Target, the DUF4333 domain-containing protein from Mycobacteroides abscessus: MRTLPKEQAEMLAKQRIEDATGTKFDSLVCNGPLDAIVGATQRCVLIANGEKAGVTLTTTKIEGDKINFDAEVDDHRLPG

Starting antibody Fv: VH: EVQLQQSGPELVKPGASVKVSCKASGYSSRFYFIYWVKQNHGESLEWIAYIFELIDKIFYNQKFQGKATVTLDKSSSTAFMHLNSLTSEDSAVYYCARQTFSHNFWGQGTLVTVSA VL: QAVVTQESALTTSPGETVTLTCRSSTGAITGKYNANWVQEKPDHLFSGLIGVFNKRYPGVPARFSGSLTGDKAVLTITGAQTEDEAIYFCALQHNNQIVFGGGTKLTVL

Predicted structure:
């Protein structure tokens, strides 16, 4: 099954959120890879300044070998 | 329904200071950007500062360094902007706005008039 | 400092497609800027339209769309309505700084 591997998804999602906010974060850790199927999702955790926020990646478009996705940060922080 | 409620209008003399408040109600989550914006004579907008609540950092427009200080009281969900050493050029309507990836809300504005 | 430029005024008619542009004096904005679009209606009523990743905020009509192309951000209103008569501001965000454009007054006749 074709996927965006976990480590690549983490790197690209972190970069996109940093670009979108103009701010550096500590890390972003995903539960797994992102499937190359439009509408597929993956849950990740963004870590910033000792805080945690959920992030959902959603595959939006497949262009040849490129897997396009959105990254959406939850409006609430995660526990502990 | 989320509402941003700003403090009322201020009429002050040159050299005074003001503190504008902006309270969010009806929303249980934090906002990741809290902006302060100046509207000059009902026309142009200038960004003053934003609070990035997720990382507890504050970023200022260089033009407003030393003029404005912004803070957030998380327990009351109230952001504050303090403007010091006011002159007539500071007379404007000041807005707060709060943004997440999924929402964007604006306050009603606070008129600040600096008059001798 | 960057200067962000918008059309000062545009006129359209109900049902027409209109595009508003937002340019940075520093050149290309694709891949480096977050572009936000905000609507100001009478009595200083500000509403966000387009935010991070060119996403429409909930409740914003589908006729509004945002895009980034080379040196500009574009707001497109496909099938303009009379209630779309307003002032539209873009805000470009990069490197922890935000710059507003001068605003475009849209008239719908």
């Amino acid at each position: 099954m074709r996927t965006l591997p976990k480590e690549q998804a983490e790197m690209l999602a972190k970069q996109r959120i940093e670009d979108a906010t103009g701010t550096k974060f500590d890390s972003l850790v995903c539960n797994g890879p992102l499937d190359a199927i439009v509408g597929a999702t993956q849950r990740c955790v963004l870590i910033a300044n000792g805080e945690k926020a959920g992030v959902t990646l959603t595959t939006t478009k497949i262009e040849g070998d490129k897997i396009n996705f959105d990254a959406e940060v939850d409006d609430h922080r995660l526990p502990g | 329904e989320v509402q941003l409620q700003q403090s009322g209008p201020e009429l002050v003399k040159p050299g005074a200071s003001v503190k504008v408040s902006c309270k969010a109600s009806g929303y249980s989550s934090r906002f990741y950007f809290i902006y302060w914006v100046k509207q000059n004579h009902g026309e142009s907008l200038e960004w003053i500062a934003y609070i990035f609540e997720l990382i507890d950092k504050i970023f200022y427009n260089q033009k407003f360094q030393g003029k404005a200080t912004v803070t957030l009281d998380k327990s009351s969900s109230t952001a504050f902007m303090h403007l010091n050493s006011l002159t007539s050029e500071d007379s404007a309507v000041y807005y707060c706005a709060r943004q997440t990836f999924s929402h964007n809300f604006w306050g009603q504005g606070t008129l600040v008039t600096v008059s001798a | 400092q960057a200067v962000v430029t918008q059309e000062s005024a545009l006129t359209t008619s109900p049902g027409e497609t209109v595009t508003l542009t937002c340019r940075s004096s520093t050149g290309a904005i694709t891949g480096k800027y977050n572009a936000n679009w905000v609507q100001e209606k009478p009595d200083h009523l500000f509403s966000g339209l387009i935010g991070v990743f060119n996403k429409r905020y909930p409740g914003v009509p589908a006729r509004f769309s945002g895009s980034l192309t080379g040196d500009k951000a574009v707001l497109t209103i496909t099938g303009a309505q009379t209630e779309d008569e307003a002032i539209y501001f873009c805000a470009l965000q990069h490197n922890n700084q935000i710059v507003f454009g001068g605003g475009t007054k849209l008239t719908v006749l």

The site comprised a helix and the following loop (R16 to F25), a hairpin (L46 to A53), and an acidic strand leading into the tail (D70 to R77). Antibody residues are marked HC (heavy chain) or LC (light chain) and numbered sequentially along each chain; unmarked residues are the target's. All structures and effects came from a prediction model, and real binding may differ.

The first variant was LC Q93V/N96Y, in CDR-L3. The starting Fv had no reliable placement on the target, so neither old residue had assignable contacts. The variant was predicted to keep about the same affinity. Its placement was just as uncertain, and the parent sequence stayed unchanged.

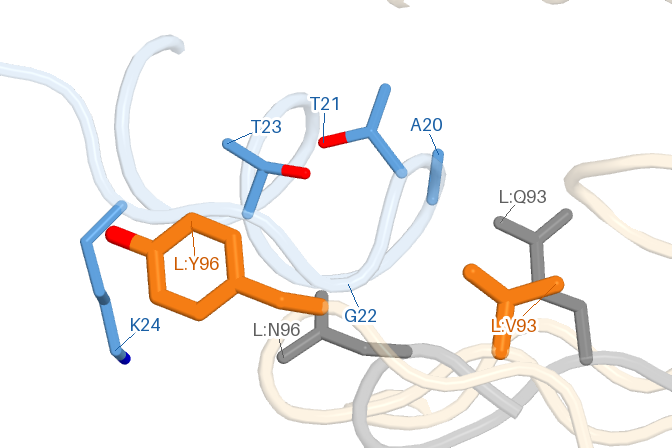
LC Q93V/N96Y near target A20 to K24, with old side chains gray, new ones orange and target residues blue. Throughout, dashed lines are the polar contacts of just the one model drawn; the text follows the consensus of the predictions, so the two can differ.

HC S28D changed a CDR-H1 serine, likewise without assignable contacts. Binding rose, per the model, and this became the parent sequence. The Fv now had a defined position, but HC D28 itself made no steady contact with the target, leaving the gain unexplained.

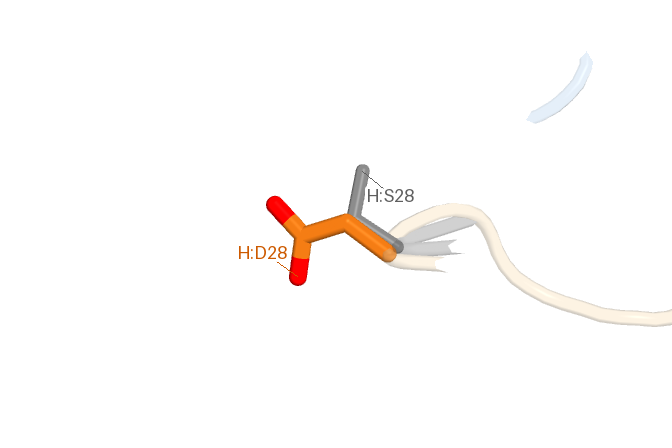
HC S28D, with no target residue close enough to draw.

Next came HC Y32V/E53D/S102E with LC N96S. HC Y32 had rested against V73 to D75 and hydrogen-bonded to the backbone of D74 and H76. HC E53 had formed a salt bridge with R77, HC S102 had hydrogen-bonded to D75, and LC N96 to G22 and T23. Predicted affinity fell sharply, and the placement became unreliable. Losing the tyrosine ring or putting a glutamate beside D75 could each have hurt, but neither was isolated.

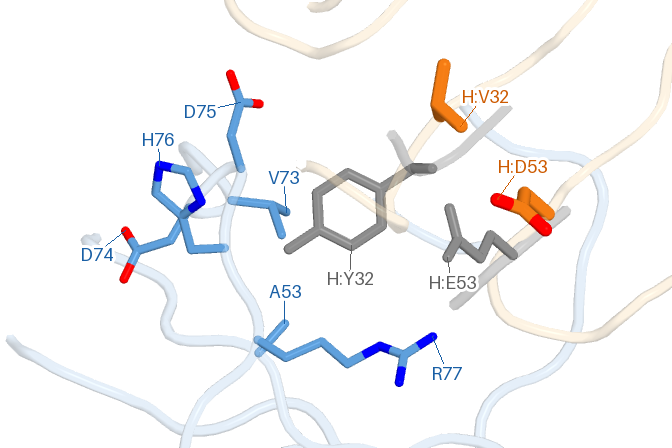
HC Y32V/E53D with target A53 and V73 to R77.

HC F52G removed a CDR-H2 ring that had lain against T21, T23 and F25. The variant was predicted to lose much of its affinity. No dependable complex emerged. Glycine probably left this largely nonpolar patch uncovered, and may also have loosened the loop.

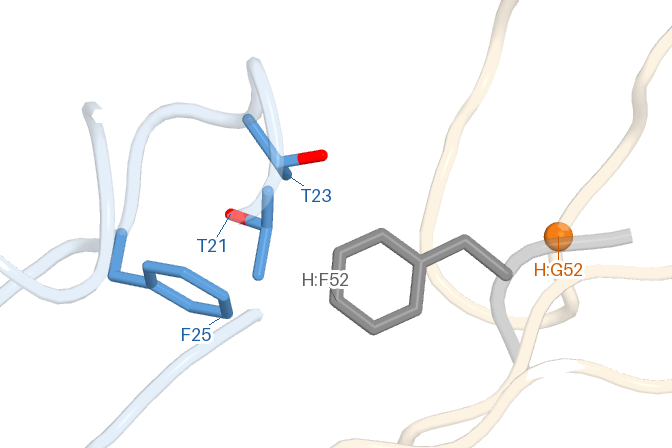
HC F52G with target T21, T23 and F25.

HC R30Q was paired with LC N34I. HC R30 had touched H76 and shared a backbone hydrogen bond with D75, while LC N34 had sat against A20 and hydrogen-bonded to its backbone. Modelled binding dropped steeply, and the Fv no longer settled in place. Isoleucine's side chain cannot make that bond to A20, a plausible cause, though the two edits were not separated.

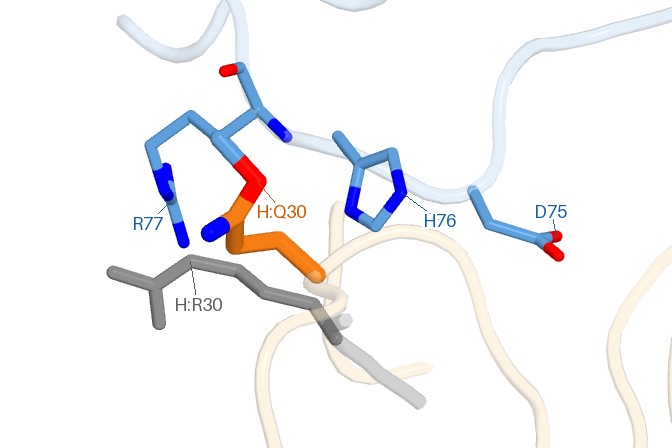
HC R30Q with target D75, H76 and R77.

HC S102R with LC N96H replaced the serine bonded to D75 and the asparagine bonded to G22 and T23. Predicted affinity went up, and both edits entered the parent sequence. HC R102 formed a salt bridge with E72, and LC H96 kept the old hydrogen bonds while also leaning on G22. HC E53 let go of R77, and an unfavorable approach of HC D56 to E51 disappeared. A positive charge probably suited the acidic strand, but the pair shared the credit.

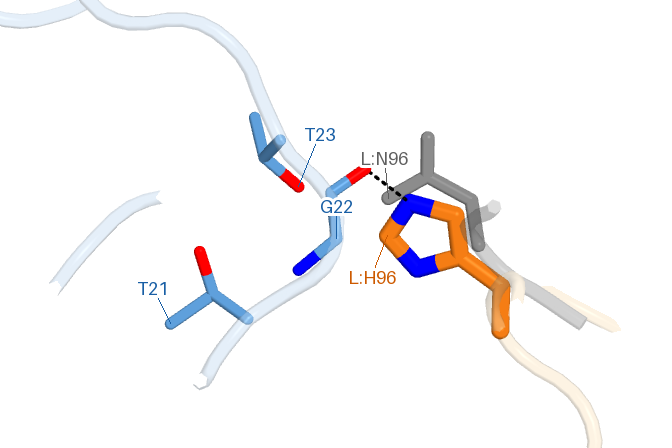
LC N96H with target T21, G22 and T23.

HC L54T changed a CDR-H2 leucine that had touched A48 in the hairpin. The variant was expected to bind far more weakly. It had no reliable placement, suggesting that a shorter, more polar side chain could not hold this surface.

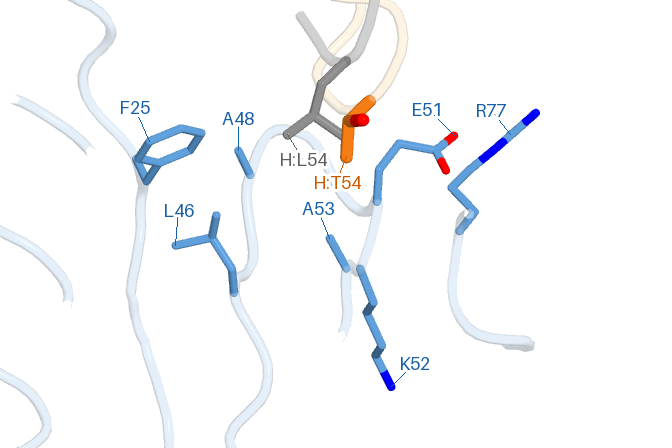
HC L54T with target F25, L46, A48, E51 to A53 and R77.

HC L54F changed the same leucine, again starting from its contact with A48. Binding rose greatly, per the model, and the edit joined the parent sequence. The ring reached F25, L46, A48, E51, K52 and A53. CDR-H1 also engaged the tail, with backbone hydrogen bonds from HC G26 to L78 and HC D28 to H76. Taken with the threonine result, this suggested a roomy hydrophobic hollow that leucine had only partly filled.

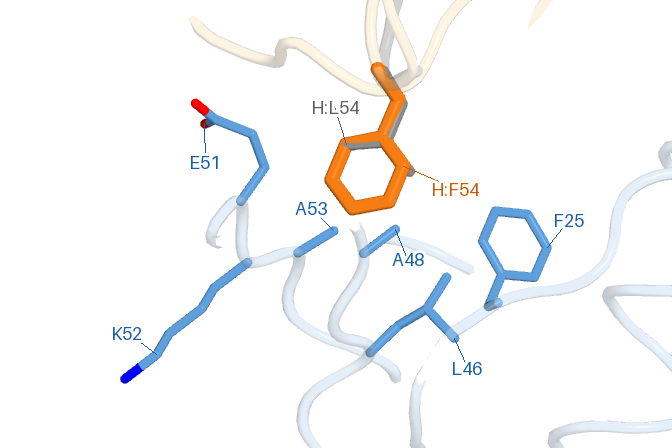
HC L54F with target F25, L46, A48 and E51 to A53.

HC D28T replaced the aspartate that had touched L78 and bonded to H76 through its backbone. Predicted affinity stayed about the same, and the parent sequence was kept. HC T28 only grazed D75 and R77, and HC G26 lost its bond to L78, while HC S29 picked up H76. The tail apparently allowed more than one arrangement.

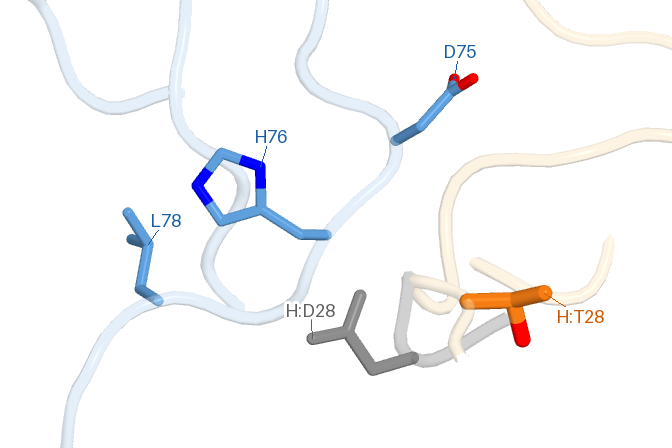
HC D28T with target D75, H76 and L78.

HC F101V shrank a CDR-H3 residue that had contacted I17 and V73. The variant was predicted to lose affinity. Valine touched E72, V73 and D75 but no longer I17. HC T100 lost its packing against D75, and the bonds from HC G26 and D28 to the tail disappeared. The ring's reach was probably needed to bridge helix and strand.

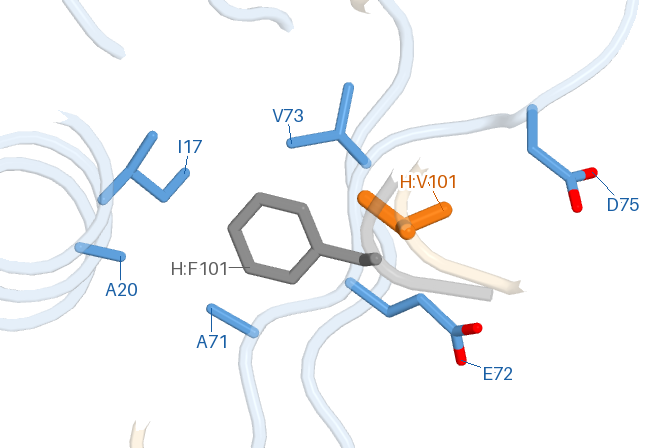
HC F101V with target I17, A20, A71 to V73 and D75.

HC Y27N/D28N/F31L/R102Y followed. HC Y27 had contacted D75 and R77, HC D28 had held H76 and L78, HC F31 had nestled among T21, F25, L46 and V73, and HC R102 had paired with E72. Modelled binding dropped heavily, leaving no trustworthy placement. Reduced hydrophobic filling at HC 31 was one possible cause among several.

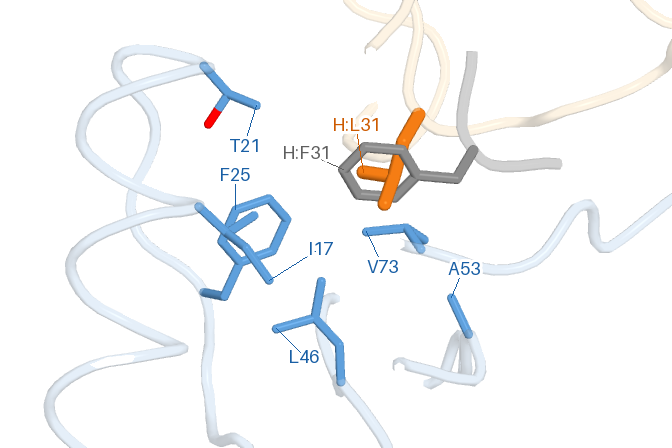
HC F31L with target I17, T21, F25, L46, A53 and V73.

HC R30E reversed the charge of an arginine that by then formed a salt bridge with E51. Predicted affinity went down. The glutamate paired with R77 instead and made a backbone bond to D75, while HC G26 and D28 lost their bonds to the tail. Repulsion from E51 may have shifted the loop, at a cost the new salt bridge did not repay.

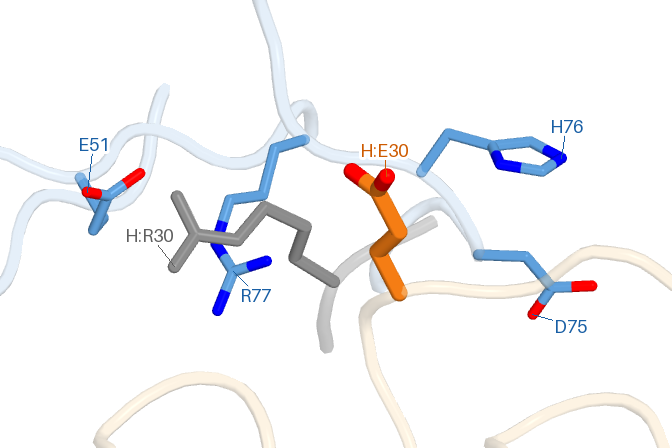
HC R30E with target E51 and D75 to R77.

HC F31I/F52Q/R98N was combined with LC V52D. HC F31 and F52 had together covered T21, T23, F25, L46 and V73, HC R98 had formed a salt bridge with D75, and LC V52 had touched A20. The variant was expected to bind much more weakly, and its position was unresolved. Stripping both rings from the nonpolar patch was a likely contributor, consistent with HC F52G, but no edit was isolated here.

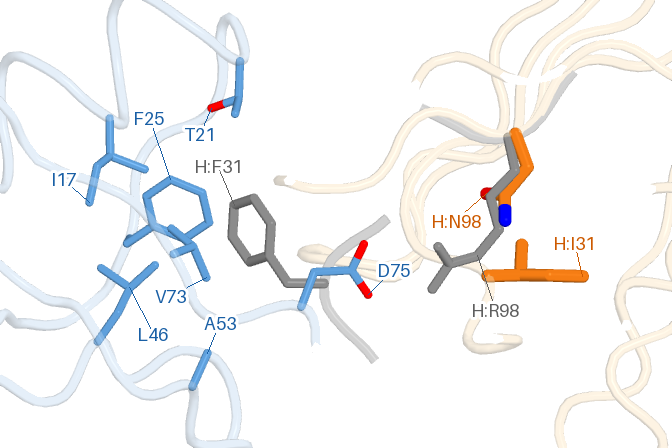
HC F31I/R98N, laid onto the parent sequence's pose, with target I17, T21, F25, L46, A53, V73 and D75.

HC Y27W/S29N/R98Q came with LC F53G. HC Y27 had contacted D75 and R77, HC S29 had bonded to the D74 backbone, HC R98 had paired with D75, and LC F53 had rested on R16 and A20. Binding held roughly steady, per the model, and the edits were not kept. HC W27 still touched D75, and HC N29 bonded to the backbone from D74 to H76. HC Q98 and LC G53 had no steady contacts, and the salt bridge from HC R102 to E72 was lost. The asparagine may have offset these losses, or the lost contacts may have mattered little.

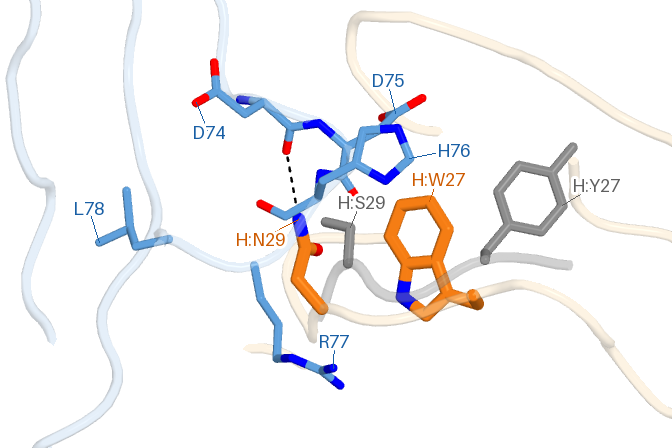
HC Y27W/S29N with target D74 to L78.

HC R30S/E53A was combined with LC A28D/I98V. HC R30 had paired with E51, and the other three had no steady target contact. Predicted affinity went up, and this became the parent sequence. HC S30 hydrogen-bonded to the K52 backbone, and HC D28 moved from H76 to R77, gaining a salt bridge and a backbone bond there. The other edited residues still made no steady contact. Removing a positive charge may have helped R77 approach CDR-H1, but HC R30E had removed it too and fared worse, so a small neutral side chain or the accompanying edits probably mattered.

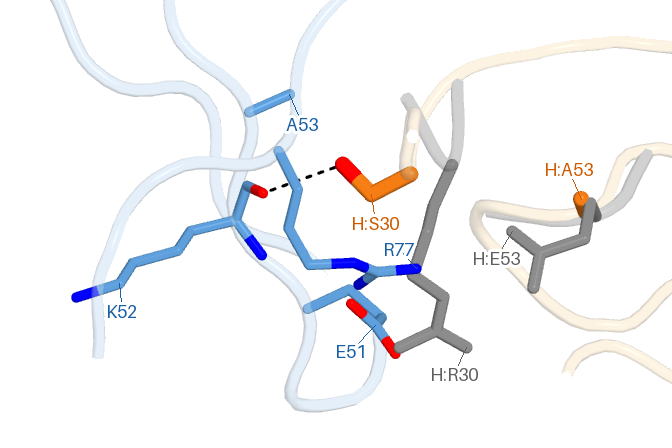
HC R30S/E53A with target E51, K52, A53 and R77.

That variant was the best overall, with a confidently modelled interface and predicted binding far above the start. It carried HC S28D/R30S/E53A/L54F/S102R and LC A28D/N96H/I98V.

Final sequence: VH: EVQLQQSGPELVKPGASVKVSCKASGYDSSFYFIYWVKQNHGESLEWIAYIFAFIDKIFYNQKFQGKATVTLDKSSSTAFMHLNSLTSEDSAVYYCARQTFRHNFWGQGTLVTVSA VL: QAVVTQESALTTSPGETVTLTCRSSTGDITGKYNANWVQEKPDHLFSGLIGVFNKRYPGVPARFSGSLTGDKAVLTITGAQTEDEAIYFCALQHNHQVVFGGGTKLTVL

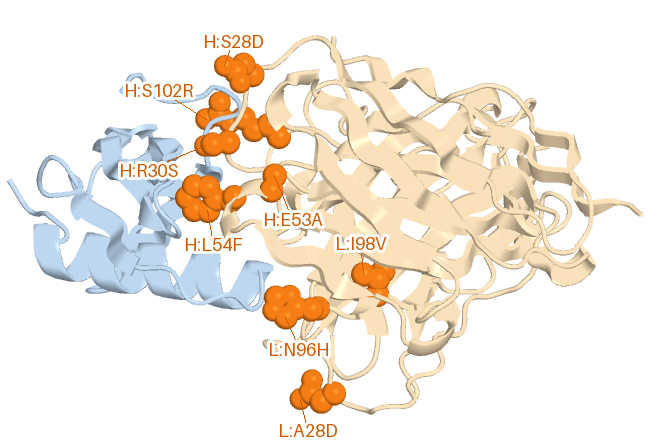
The final complex, with the target pale blue, the Fv pale orange and the side chains changed from the start as orange spheres.

The predictions favored, above all, aromatic cover of the target's nonpolar surface: HC F54 in the hollow by F25, L46 and A48, HC F52 over T21, T23 and F25, and HC F101 between I17 and V73. HC F31 belonged to the same cluster, though it was never changed alone.

Around this core, the favored design placed positive residues by the acidic strand (HC R102 at E72, LC K55 at D70 and E72), hydrogen-bonding side chains at D75 (HC T100 and H103), and HC D28 at R77. LC N34, LC H96 and HC S30 bonded to exposed backbone at A20, G22 and K52. These polar contacts had less individual support, and those along the tail rearranged readily.

The predictions argued against smaller side chains at HC 52, 54 and 101, and against glutamate at HC 30. Less certainly, they also disfavored an acid at HC 102 and a nonpolar residue at LC 34.